User: The target is a SHOCT domain-containing protein from the Terrabacteria group: MKISGPQDREPTAQELQELEKLKAIIERTIADGKLTKAEFTRIKNVIRADNKVTFEEMRLVTTLIYEKIEIGELVWVWD

The starting design is a 90-residue minibinder: NKEEEKKIEKLAMKLFLKAAALALRLFAQGKEDRADEVADKIIEEVKNEDNPREALLLAIEELEDWAEDADEYNAEALLLIAEILEEKIQ

Here is the predicted structure of the unmutated complex.
Amino acid sequence: MKISGPQDREPTAQELQELEKLKAIIERTIADGKLTKAEFTRIKNVIRADNKVTFEEMRLVTTLIYEKIEIGELVWVWD
Amino acid sequence: NKEEEKKIEKLAMKLFLKAAALALRLFAQGKEDRADEVADKIIEEVKNEDNPREALLLAIEELEDWAEDADEYNAEALLLIAEILEEKIQ
């Protein structure tokens, strides 16, 4: 079975702009090395605002947040 | 108690992000057949926490919640890892 990956579809110019906005929001949010429950919820809401979470958006969240937590550069402040 | 609930939620979100990140990497590499191994590692890493099953259940719920609004590719990856985790903690 052949499963189509994200490379089968190019993002539109609007989708690229939205990715850059999302990236900026995430980077600003985690700049102090901390991520709170409320901050993560806001990022989630930004991504889901158009009712379609794209592969690129999900990859951006996991890359900017999970990987930094794993290497100790970002700390969950779960309050 | 509220302190324990916060610990479980924190652990659950870390597990969700790890599962999502690893599942998406596997799918991007064409290695989705390795999802079972990834699920085993995630469970092994948390088995010594106070409430590993509860944290894993919450992580599964978060994976499914994100999958509801995800594109087809994302949803397939998130739901695969969620299904495997759910089967392993039954």

Where do they meet?

Reply: Binder helix 1 lies against target F40, T62, Y66, W76 and W78. Helices 3 and 4 and their connecting loop cover target K44, R48 and the stretch from V53 to M58. All structures and outcomes here are computed predictions, with no measured affinities behind them.

User: The first trial is M13->F. What happens?

Reply: Binder M13, in helix 1, rests against target F40, W76 and W78. The mutation is predicted to be harmful. Phenylalanine touches the same residues, so contacts alone don't explain it. The starting design remains the current lead, which only an improvement replaces.

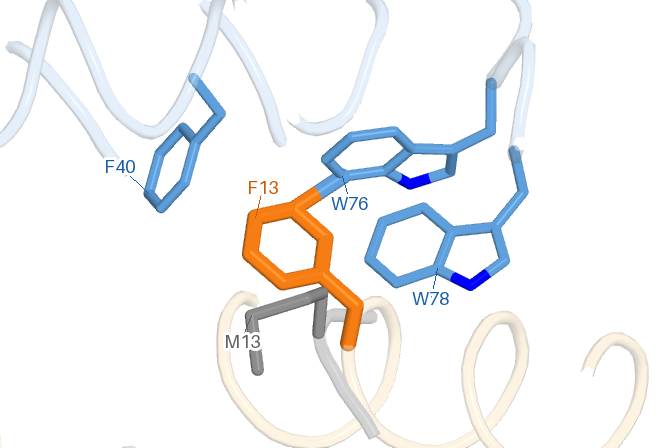
M13->F, old side chain gray and new orange, with target F40, W76 and W78 in blue. These views use one predicted model apiece and draw its polar contacts as dashes; the discussion ignores those that don't recur across predictions.

User: What about K6->M?

Reply: Binder K6, in helix 1, grazes target W78 and D79. Predicted binding is essentially unchanged. Methionine settles against W78, apparently adding little.

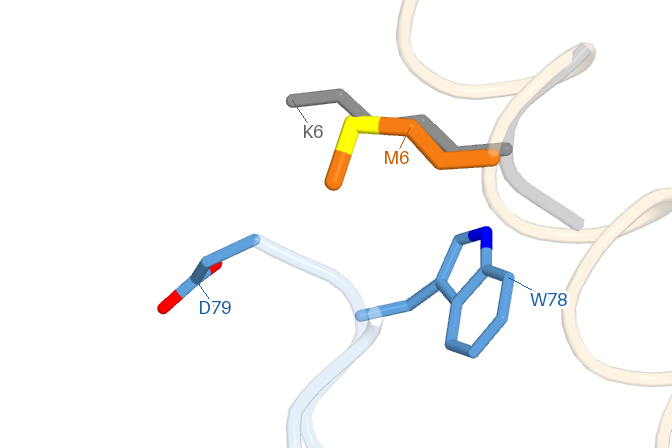
K6->M with target W78 and D79.

User: And E9->H/F16->V/E32->D?

Reply: In helix 1, binder E9 forms a salt bridge with target K37 and a hydrogen bond with W78, while F16 touches target M58. Loop residue E32 has no steady partner. Predicted binding is far weaker. No reliable bound arrangement emerges, leaving the cause unclear.

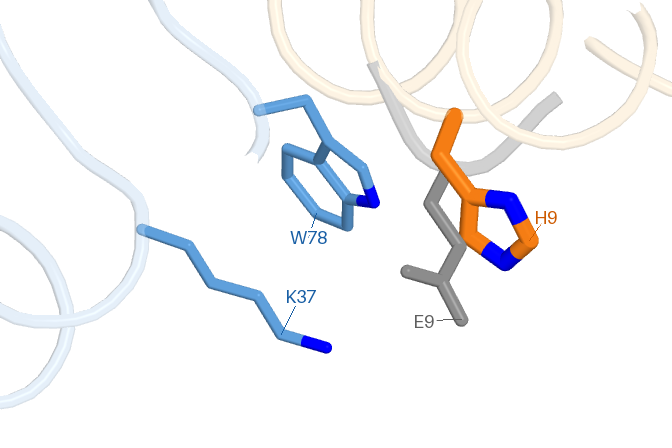
E9->H with target K37 and W78.

User: How does E32->F/E68->F/A70->V fare?

Reply: Binder E32 and helix 3's E68 lack steady contacts, and loop residue A70 brushes target V53. The combination is predicted to be harmful. V70 presses on V53, neither phenylalanine engages, and binder N74 loses its hydrogen bond to V53. Loop crowding is one possible cause.

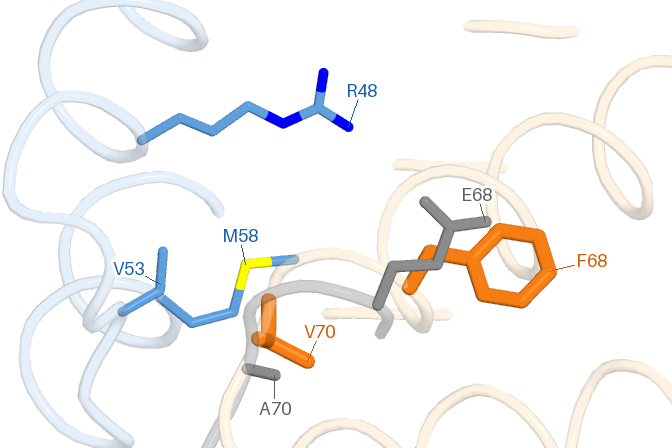
A70->V and E68->F with target R48, V53 and M58.

User: What does E9->A do?

Reply: It removes the carboxylate that engages target K37 and W78. Predicted binding is weaker. Alanine still touches W78 but makes neither polar interaction, suggesting those matter.

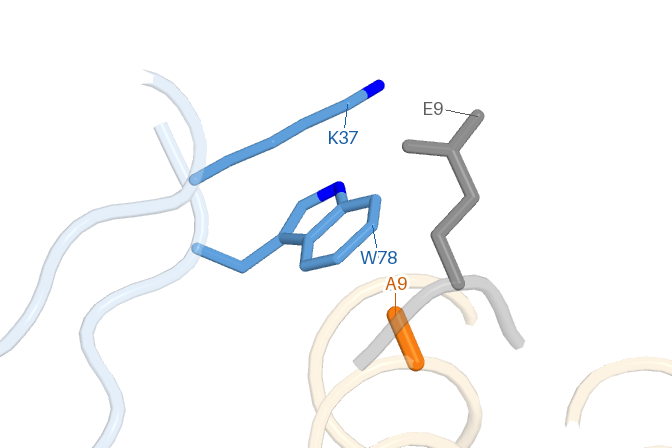
E9->A with target K37 and W78.

User: And N74->L?

Reply: Binder N74, in helix 4, hydrogen-bonds to the backbone of target V53 and T54 and touches F55 and M58. Predicted binding is far stronger. Leucine nestles against all four, and this largely nonpolar patch probably suits a hydrocarbon better than an amide, which is costly to strip of water. This becomes the current lead.

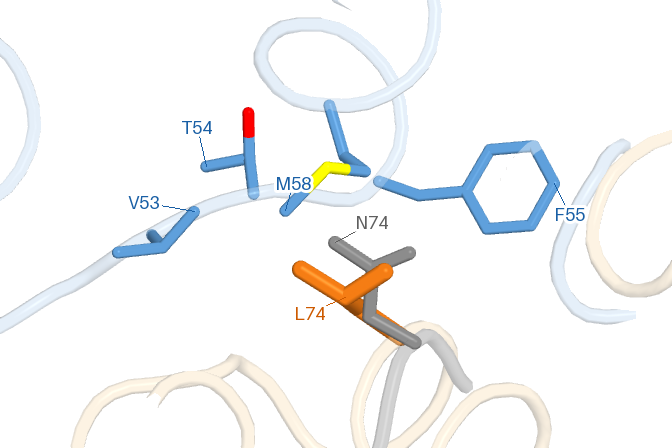
N74->L with target V53, T54, F55 and M58.

User: What about R25->D?

Reply: Binder R25, in helix 1, pairs with target E67. The reversal is predicted to be harmless, without improving the current lead. Aspartate pairs with target R59 instead, apparently an even trade of salt bridges.

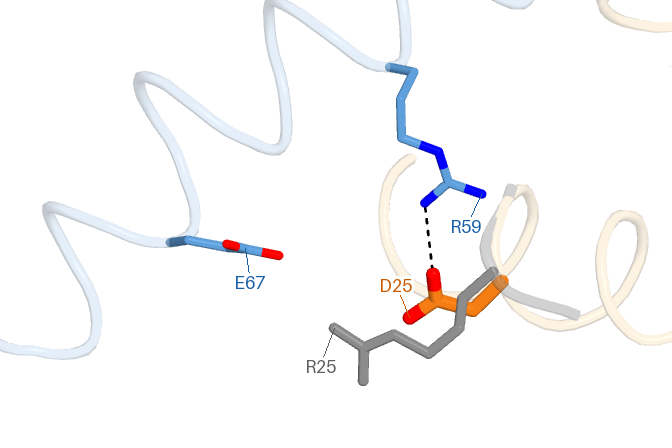
R25->D with target R59 and E67.

User: And A70->Y?

Reply: Binder A70 only skims target V53. This mutation is predicted to be very harmful. Tyrosine reaches V53 and M58, but binder W66 loses contact with target R48 and V53, suggesting the bulky ring disrupts neighboring packing.

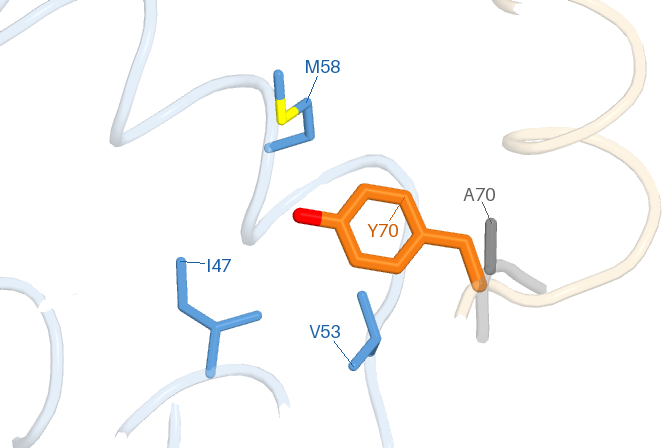
A70->Y with target I47, V53 and M58.

User: How about K14->Y/R25->D/E62->V?

Reply: Binder K14, in helix 1, grazes target E70, R25 pairs with target E67, and helix 3's E62 pairs with target K44. Together the mutations are predicted to be helpful, and all join the current lead. Y14 lies against target Y66 and I69 and hydrogen-bonds to E70, D25 pairs with target R59, and V62 has no steady contact. Tyrosine's added packing plausibly contributes, though it isn't tested alone.

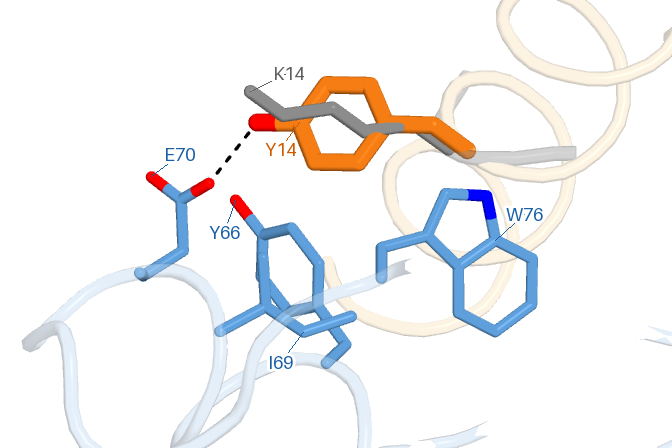
K14->Y with target Y66, I69, E70 and W76.

User: What happens with V62->E/D71->E/Y73->R?

Reply: Binder V62 lacks a partner, loop residue D71 contacts target V53, T54 and F55, and helix 4's Y73 touches target P6, Q7 and F55. Predicted binding stays about level, so the current lead stands. E62 regains K44, while E71 loses a hydrogen bond to F55 and R73 loses P6. These effects may be small or may cancel.

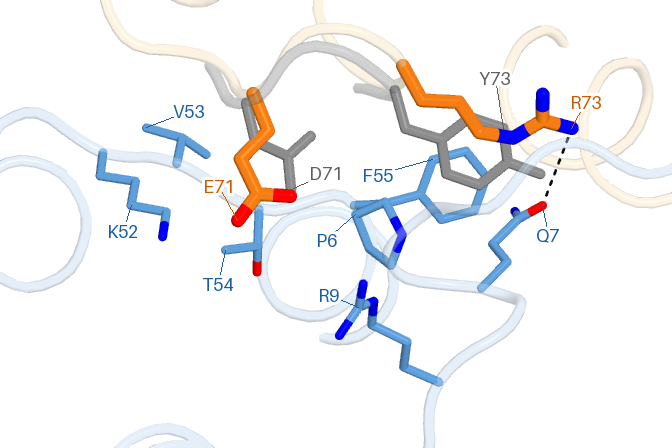
D71->E and Y73->R with target P6, Q7, V53, T54 and F55.

User: And K18->F?

Reply: Binder K18, in helix 1, hydrogen-bonds to target Y66 and forms a salt bridge with E70. Predicted binding is much weaker. Phenylalanine still rests on Y66 but can make neither polar interaction, which likely explains the drop.

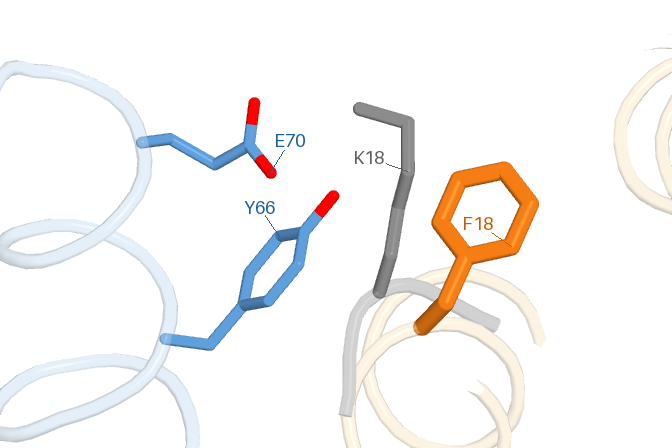
K18->F with target Y66 and E70.

User: What about D71->E alone?

Reply: Binder D71 hydrogen-bonds to the backbone of target V53 and F55, close to negatively charged E56. The swap is predicted to be neutral. Glutamate keeps the backbone pairing with V53, and losing the F55 bond may be offset by less repulsion from E56.

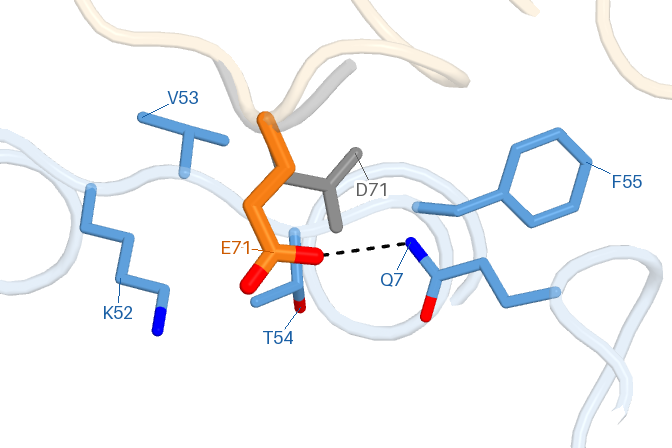
D71->E with target V53, T54 and F55.

User: And A55->I?

Reply: Binder A55, in helix 3, has no steady target contact. Predicted binding hardly changes. Isoleucine makes none either, probably because the position lies outside the interface.

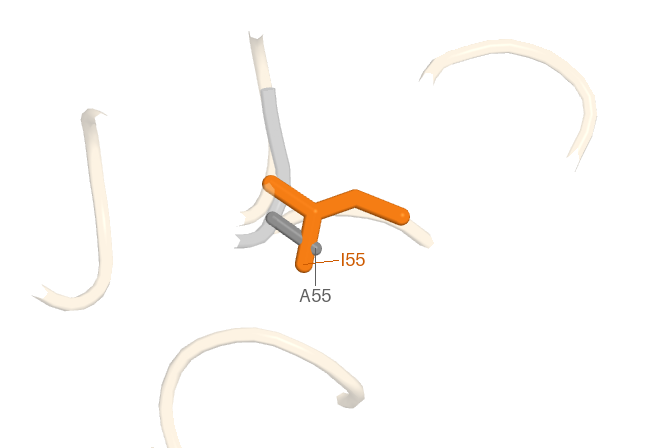
A55->I, with no target residue close enough to draw.

User: How does A21->I fare?

Reply: Binder A21, in helix 1, sits against target T62 and Y66. Isoleucine is predicted to be harmful. It keeps both contacts, but binder E9 loses its salt bridge and K10 its hydrogen bonds to target W76. Extra bulk may shift the helix.

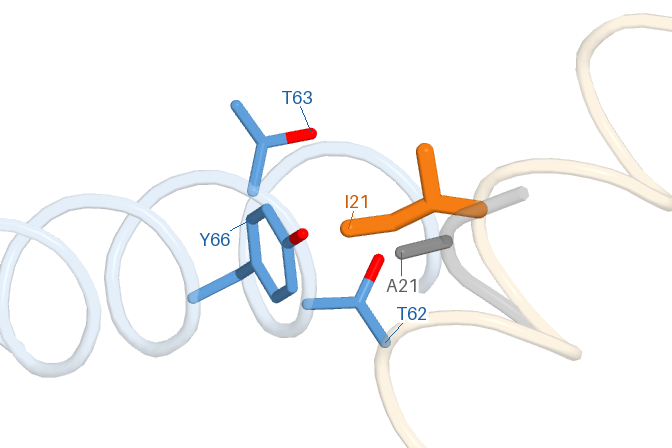
A21->I with target T62, T63 and Y66.

User: And A28->E?

Reply: Binder A28, in helix 1, lightly brushes target Q7, F55 and R59. The mutation is predicted to be harmless, but isn't kept. Glutamate meets F55 and pairs with R59, perhaps adding little because binder D25 already engages that arginine.

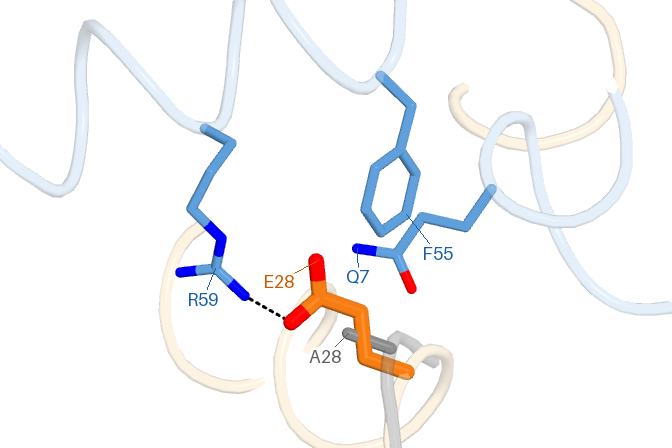
A28->E with target Q7, F55 and R59.

User: What about E9->L/D69->Q/A70->S?

Reply: Binder E9 engages target K37 and W78, helix 3's D69 contacts target R48, N51 and V53, and A70 skims V53. Predicted binding is far weaker. L9 and Q69 keep some packing but lose the salt bridges to K37 and R48, while S70 makes only glancing contact. Lost charge pairing is a likely cause, though no single mutation can be blamed.

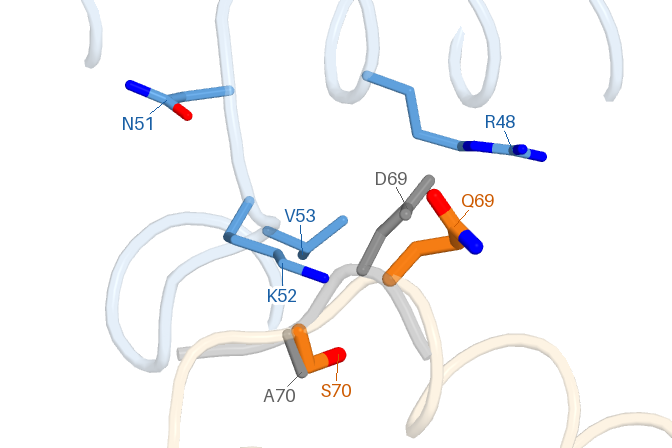
D69->Q and A70->S with target R48, N51, K52 and V53.

User: And F16->T/A21->L/Y73->L?

Reply: Binder F16 now grazes target F40 and M58, A21 meets target T62 and Y66, and Y73 touches target P6, Q7 and F55. The set is predicted to be very harmful. T16 has no steady contact, L21 trades T62 for T63, and L73 trades Q7 for G5. Binder E9 and K10 lose the same interactions as with A21->I, so bulk at 21 may contribute.

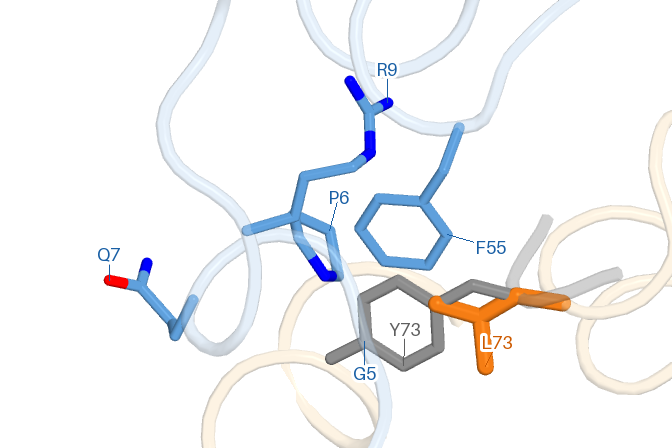
Y73->L with target G5, P6, Q7 and F55.

User: Which design is best overall?

Reply: The one carrying K14->Y/R25->D/E62->V/N74->L: NKEEEKKIEKLAMYLFLKAAALALDLFAQGKEDRADEVADKIIEEVKNEDNPREALLLAIEVLEDWAEDADEYLAEALLLIAEILEEKIQ

Its predicted binding is far stronger than the starting design's, and its interface is confidently modelled.

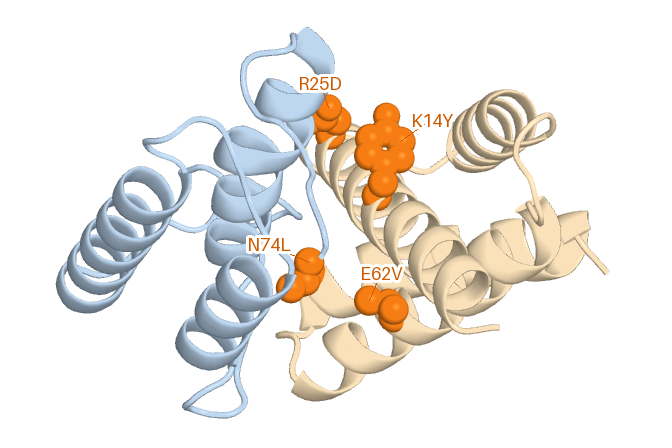
The final complex, target pale blue and binder pale orange, with mutated side chains as orange spheres.

User: What does this target want from a binder?

Reply: The predictions favor nonpolar packing, most clearly leucine at binder position 74 against target V53, F55 and M58. Binder W66 lies alongside, M13 and L17 cover target F40 and W76, and Y14 may add useful packing on target Y66.

Around that core, they favor complementary charges: binder E9 facing target K37, K18 facing target E70, and probably D69 facing target R48. Binder position 25 accepts arginine or aspartate, and 71 either acidic residue.

They disfavor removing the charges at binder positions 9 and 18, placing phenylalanine at 13, and enlarging the alanines at 21 and 70, where added bulk appears to cost contacts elsewhere.